The target was a class I SAM-dependent methyltransferase from Sutterella wadsworthensis, shown here as what may be a single domain: MTVLKKRITHYWSIRARAFADQRLRELDSPKARRWLEEIVPKLPESADNKPLRVLDVGAGTGFFTFLLSPLGHEVVGIDLTPAMIAKAKELARHLNISAEFFVTDAEAPSFAPGSFDAVISRNLTWTLPNLERAYRAWSKLLRPGGVLINFDADYCREHCDELPKLHAHKDISPACWREYEAIKHELQP

The starting design was a 65-residue minibinder: MFPLLLKRKFKSDEVPYFVVYIRNDGDVLTIHIKLIFRNKDGSLSVEYVRLTLDREGKIIDEKIE

A model of the two together, with the target as the first chain:
Amino acid sequence: MTVLKKRITHYWSIRARAFADQRLRELDSPKARRWLEEIVPKLPESADNKPLRVLDVGAGTGFFTFLLSPLGHEVVGIDLTPAMIAKAKELARHLNISAEFFVTDAEAPSFAPGSFDAVISRNLTWTLPNLERAYRAWSKLLRPGGVLINFDADYCREHCDELPKLHAHKDISPACWREYEAIKHELQP
Amino acid sequence: MFPLLLKRKFKSDEVPYFVVYIRNDGDVLTIHIKLIFRNKDGSLSVEYVRLTLDREGKIIDEKIE
């Protein structure tokens, strides 16, 4: 595991409990419905309404997994940070949700090719040192007709182009912007 | 693909929000990228990019709208 990945993992290890609390509040809010409205229409069609098998990459404490599993889909969550996965499993028990969680590197997931109907991710790709490798690996996991959906922002752009950080809390989730500011401090040389 | 987006100059002071949608079409991957920028006046600007990749991951088509 690279030095950068170790630093990212350590950062999230420290924040796992607070992050889980925040995501639980989001699940109980109107935002949960808005997320479903963004995701469900993008999912691939299923013959005879069979459950889809969905990979939640960078699952964290399980927000997308807990959003989608109650719809009847088979959701597998992965995250590089063991503390995040441990918390996700704890929350799954409390919520009585049957989902699988594994500690796995998003850039090299260990699943059979073509074994998923969908791959979904939120706020992960800005932390990945090799995004192209990640997209290629995730795409190989998709069956023909399968889809990959990624929701993100370019949180680290100011390091490359010195863009000012303005309006961080506007139309993007306040939690997303708060995570951006926190990780910016960790990723600065 | 993403390094090219990082080099792109945006008209807004805000960090761009984006949605990447990739469909496995067998012989190719079809990639749709929706870029959303918040302008200083509070309005949104949207830009779409479509890429087609072959099985080796090479870009064989690109359209910016």

The site centred on the target strand running from Gly145 to Ala153. The binder laid its first strand alongside it, with backbone hydrogen bonds from Pro16, Phe18, Val20 and Ile22 to target Asp154, Asp152, Asn150 and Leu148, respectively. Binder Asn24 bonded to the target backbone around the turn at Leu142 to Gly146, while Met1 and Phe2 rested against Tyr135 on a neighbouring target helix. All structures and effects on binding described here were computed, not measured.

The first mutant carried Ile22Leu, at a strand position that packed against target Leu148 and bonded to its backbone. Predicted affinity rose. Leucine kept both interactions, while the pose shifted and the binder lost packing on target Ile149 and Leu142. The contacts did not explain the gain, although leucine, which branches farther from the backbone than isoleucine, may have fitted more comfortably. This mutant became the working design.

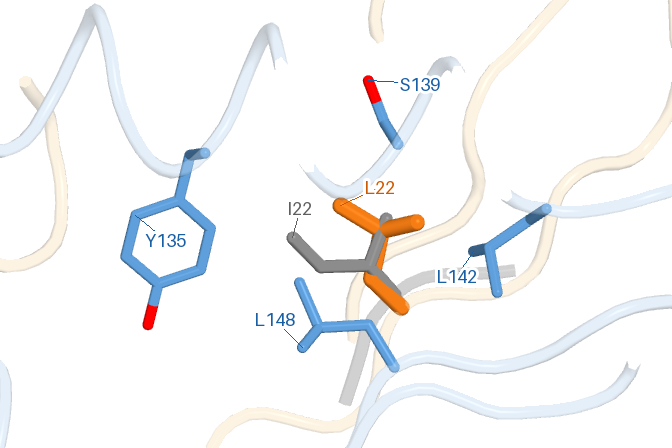
Ile22Leu near target Tyr135, Ser139, Leu142 and Leu148, with the old side chain gray, the new one orange and target residues blue. Here and below, any dashes link polar atoms that lie close in one sampled model; the description keeps to bonds found in a majority of the models.

Arg23Tyr replaced the next residue along the strand, which lay against target Val147. The mutant was a poorer predicted binder and was set aside. Tyrosine still packed on Val147, but binder Tyr21 left that residue for target Ile149 and a hydrogen bond with Glu38. The rigid ring may have crowded Tyr21 where the flexible arginine had not.

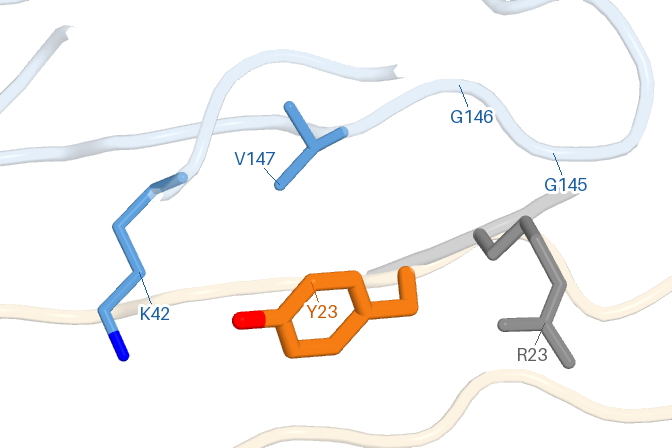
Arg23Tyr with target Lys42, Gly145, Gly146 and Val147.

Asp13Ser, Leu22Phe and Leu29Ala were made together. Asp13, in a loop, had no steady contact; Leu22 sat on target Leu148; and Leu29, on the second strand, grazed target Ser139. Predicted affinity fell sharply, and the edits were dropped. The complex could not be modelled reliably, so there were no new contacts to read. A ring too bulky for position 22 was one possible cause, and lost packing at position 29 another.

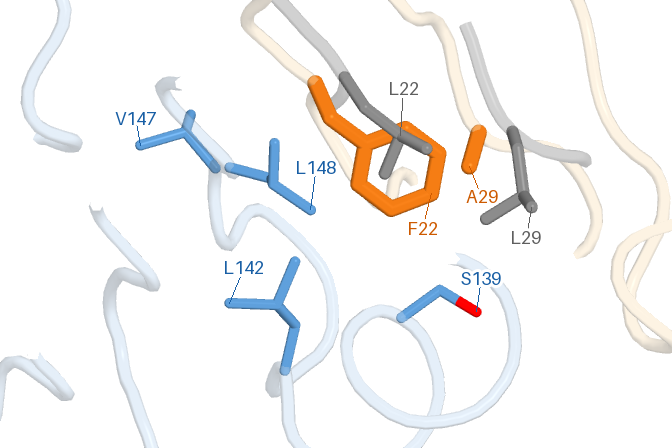
Leu22Phe and Leu29Ala with target Ser139, Leu142, Val147 and Leu148.

Phe18Met and Val20Leu altered two paired strand positions. Phe18 had packed on target Asp152 as well as bonding to its backbone, and Val20 had bonded to the backbone of target Asn150. The modelled interaction was about as strong as before, and the working design stood. Both bonds survived, methionine packed on Asp152, and leucine reached target Tyr135 and Leu148, while binder Tyr17 slipped off target Phe151. The strand apparently tolerated these nonpolar exchanges as a pair.

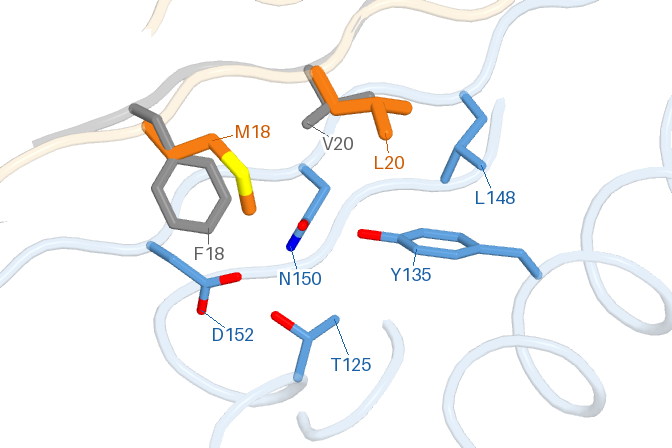
Phe18Met and Val20Leu with target Thr125, Tyr135, Leu148, Asn150 and Asp152.

The next mutant combined Arg23Ile, at the contact with target Val147, and Arg55Lys, in a loop with no steady contact. Predicted affinity was essentially unchanged, and neither edit was kept. Isoleucine packed on Val147 and Lys55 stayed clear of the target, while contacts elsewhere were both gained and lost. Position 23 thus seemed not to need a positive charge.

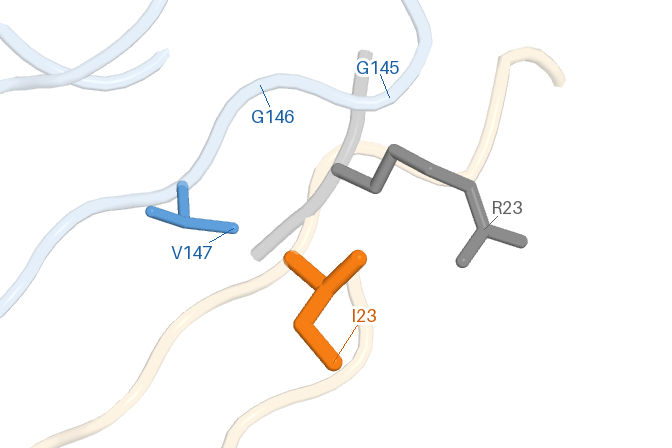
Arg23Ile with target Gly145, Gly146 and Val147.

Asp13Asn removed the charge from a loop residue that had no lasting hold on the target. The mutant was neither a better nor a poorer predicted binder and was not adopted. Asparagine found no steady partner either, suggesting that the charge mattered little in this design.

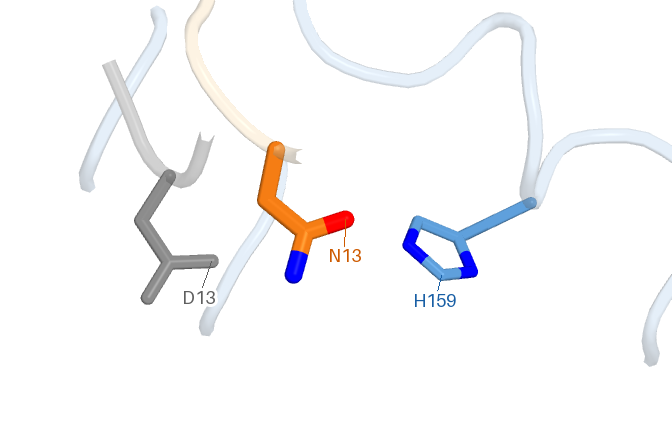
Asp13Asn near target His159, with the old binder laid onto the new pose.

Lys7Leu, Glu14Gln and Pro16Val came as a group. Lys7, in the first helix, and Glu14, in the following loop, had no steady contacts, while Pro16 brushed target Asp152, Ala153 and Asp154 at the start of the strand. The modelled interaction got stronger. Leu7 and Gln14 made no steady contacts, and Val16 only skimmed Ala153 and Asp154; in the shifted pose, binder Leu4 met target Leu131 and Tyr17 left target Phe151. Valine favours strands and has the backbone NH that proline lacks, and Glu14Gln removed a negative charge in the vicinity of target aspartates. Either could have helped, but no edit was tested alone, and all three entered the working design.

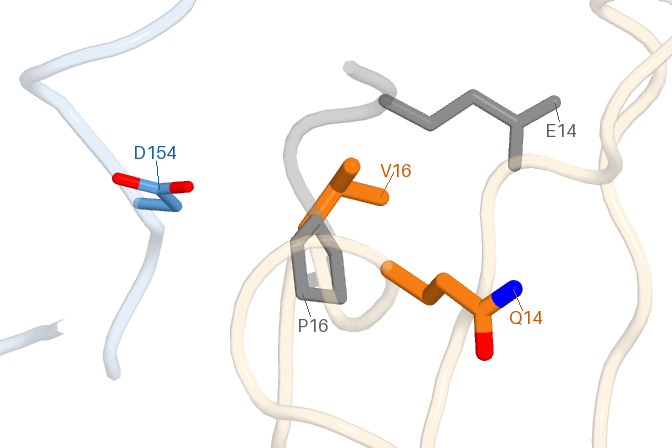
Pro16Val and Glu14Gln with target Asp154.

Val20His put a polar ring where valine now packed on target Tyr135 and bonded to the backbone of Asn150. Predicted affinity was lower, so valine stayed. Histidine kept both interactions and added a hydrogen bond to Tyr135, but binder Leu22 lost the packing it had by then acquired on target Ser139. The new bond probably did not repay the cost of fitting a polar ring into a place suited to aliphatic side chains.

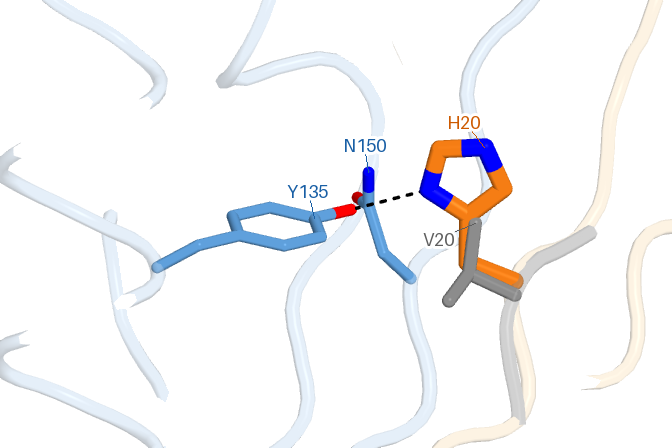
Val20His with target Tyr135 and Asn150.

Leu22Tyr was paired with Arg55Tyr. Leu22 had packed on target Ser139 and Leu148, whereas Arg55 had no steady contact. This was a much poorer predicted binder, and it was discarded. Tyr22 held on to Leu148 but not Ser139, and Tyr55 stayed off the target. Despite some new contacts along the strand, binder Val20 lost target Tyr135, and Asn24 lost its hydrogen bonds to the backbone of target Leu142 and Arg143. Together with the earlier phenylalanine mutant, this suggested that a ring at position 22 pushed the binder away from the target's helix and turn, though neither edit was made in isolation.

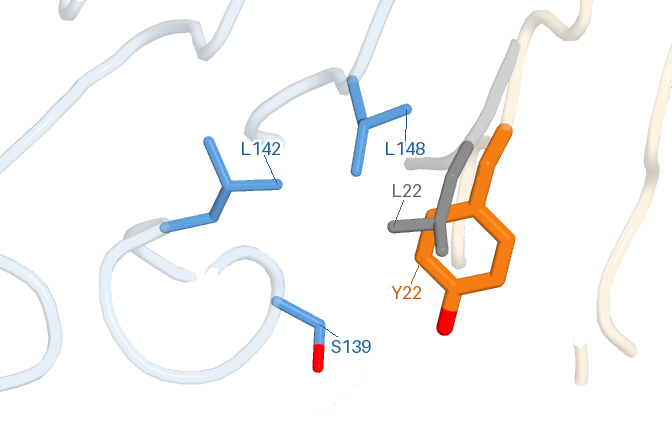
Leu22Tyr with target Ser139, Leu142 and Leu148.

In the next mutant, Val15Leu changed a loop residue that lightly touched target Asp154, and Phe18Ser changed the strand residue that lay over and bonded to target Asp152. Predicted affinity rose, and both edits joined the working design. Leu15 brushed Asp154 and target Arg157, while Ser18 kept the backbone bond without the packing, and binder Leu4 left target Leu131. A small polar group may have suited the surroundings of an aspartate better than the nonpolar phenylalanine or methionine, but the leucine could also have contributed.

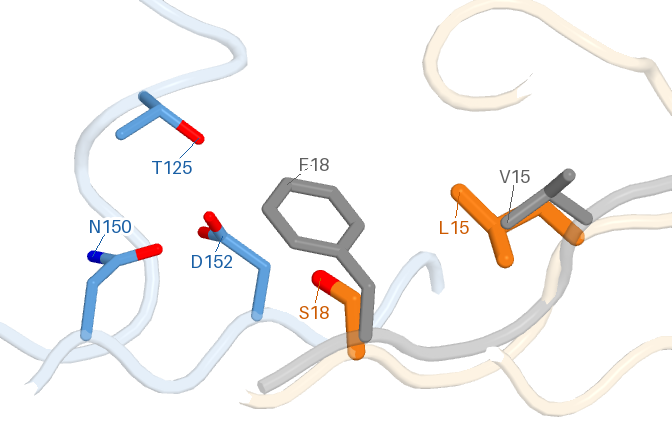
Phe18Ser and Val15Leu with target Thr125, Asn150 and Asp152.

Asp13Leu, Ser18Gly and Arg23Gln followed. The backbone of Asp13 now bonded to target Arg157, Ser18 paired with target Asp152, and Arg23 packed on target Val147. The modelled interaction got weaker, and the edits were left behind. Leu13 traded the Arg157 bond for packing on target Gln188, Gly18 kept its backbone bond, and Gln23 only grazed Gly146 and Val147. Binder Tyr17 also came away from target Asp152 and Ala153, and Asn24 from Pro144. Glycine may have loosened the strand, but the lost bond and thinner packing were equally plausible causes.

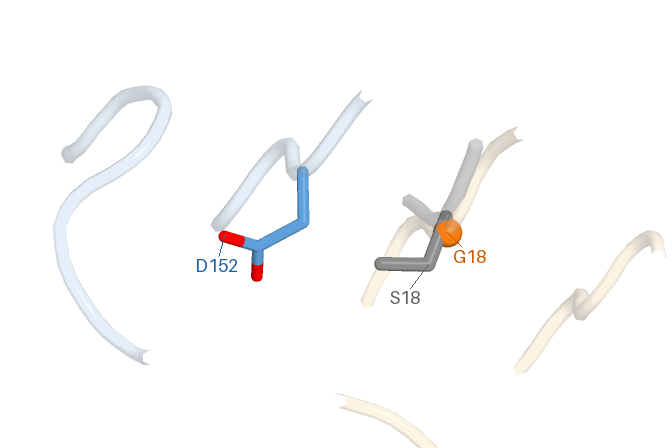
Ser18Gly with target Asp152.

Asp13Leu was also tried with Val20Tyr, changing the residue bonded to target Arg157 and the one packed on target Tyr135. Predicted affinity fell, so the working design was unchanged. Leu13 had no steady contact, and binder Lys11 lost its packing on target Pro189, although Tyr20 kept valine's contacts and added target Leu148. Losing the Arg157 bond may have been costly, or tyrosine, like histidine, may have fitted position 20 poorly.

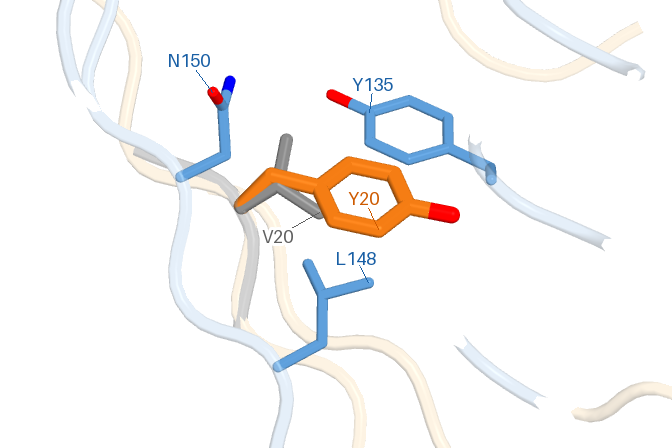
Val20Tyr with target Tyr135, Leu148 and Asn150.

Leu29Phe enlarged the second-strand residue that just reached target Ser139. Predicted affinity held level, and leucine was retained. The ring packed more fully on Ser139, but a small polar residue presumably offered it little nonpolar surface to bury.

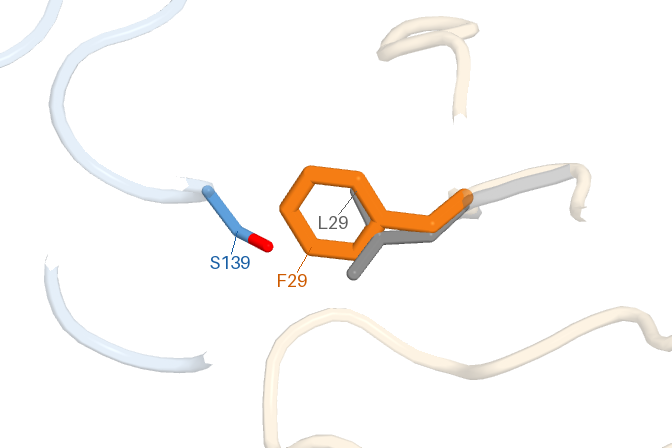
Leu29Phe with target Ser139.

Met1Trp changed the binder's N-terminal residue, which rested on target Tyr135 and Arg136. The modelled interaction showed no clear change, and the edit was not kept. Tryptophan preserved those contacts and added packing on target Glu132, along with a hydrogen bond to it from the binder backbone. Extra contacts at a chain end, probably mobile and exposed, appeared to be worth little.

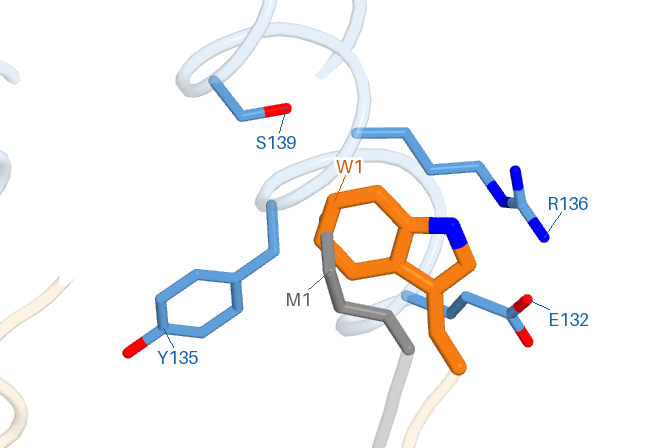
Met1Trp with target Glu132, Tyr135, Arg136 and Ser139.

Met1Phe, Asp13Glu and Arg23Val altered the residues touching target Tyr135 and Arg136, Arg157, and Val147, respectively. The result was an equally good predicted binder, which did not displace the working design. Phe1 made the same contacts as tryptophan had, Glu13 kept the backbone bond to Arg157, and Val23 touched target Gly146 and Val147 only lightly. Binder Tyr21 gained contacts while Asn24 lost one, so the edits may have been individually neutral or may have offset each other.

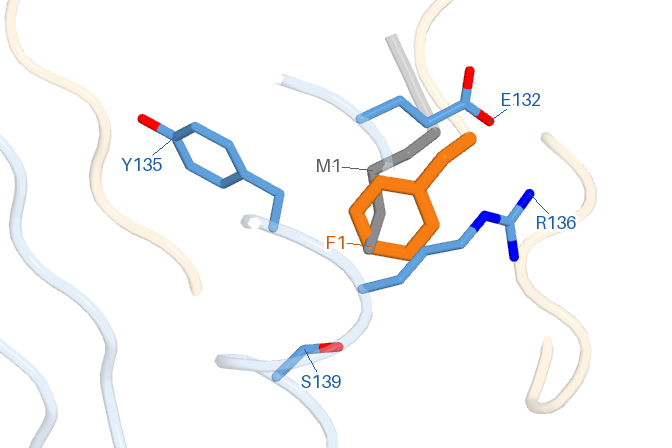
Met1Phe with target Glu132, Tyr135, Arg136 and Ser139.

Glu56Gln neutralised a loop residue in glancing contact with target Arg136. Predicted affinity stayed about the same, and the edit was not carried forward. The backbone of Gln56 formed a hydrogen bond to Arg136, which perhaps only made up for the lost attraction between opposite charges.

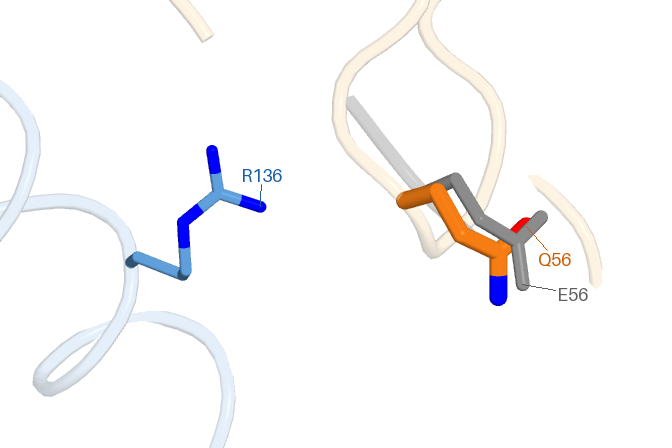
Glu56Gln with target Arg136.

The best design overall therefore carried Lys7Leu, Glu14Gln, Val15Leu, Pro16Val, Phe18Ser and Ile22Leu. Its interface was modelled with confidence, and its predicted affinity was far higher than that of the starting design.

Its sequence was: MFPLLLLRKFKSDQLVYSVVYLRNDGDVLTIHIKLIFRNKDGSLSVEYVRLTLDREGKIIDEKIE

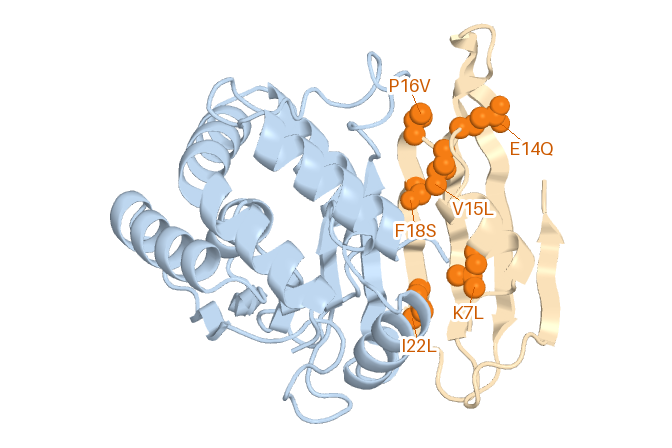
The whole final complex, with the target pale blue, the binder pale orange and side chains that differ from the start as orange spheres.

For this target, the predictions favoured a binder strand paired through positions 16, 18, 20 and 22 with target Asp154, Asp152, Asn150 and Leu148, and secured at the target's turn by Asn24, which was never varied. They preferred leucine at position 22, against target Leu148 and Ser139, and a modest aliphatic side chain at position 20, against target Tyr135. Valine at 16 and serine at 18 suited the aspartate-bearing end of the site, though each arrived with other edits. Position 23 accepted arginine or a branched aliphatic residue, and an acidic residue at 13 was compatible with the backbone bond to target Arg157.

The predictions argued against rings at positions 20 and 23 and especially at 22, and, less certainly, against leucine at 13 and glycine at 18. Larger side chains at positions 1 and 29 added contacts without raising predicted affinity, which seemed to depend more on how well the paired strand fitted.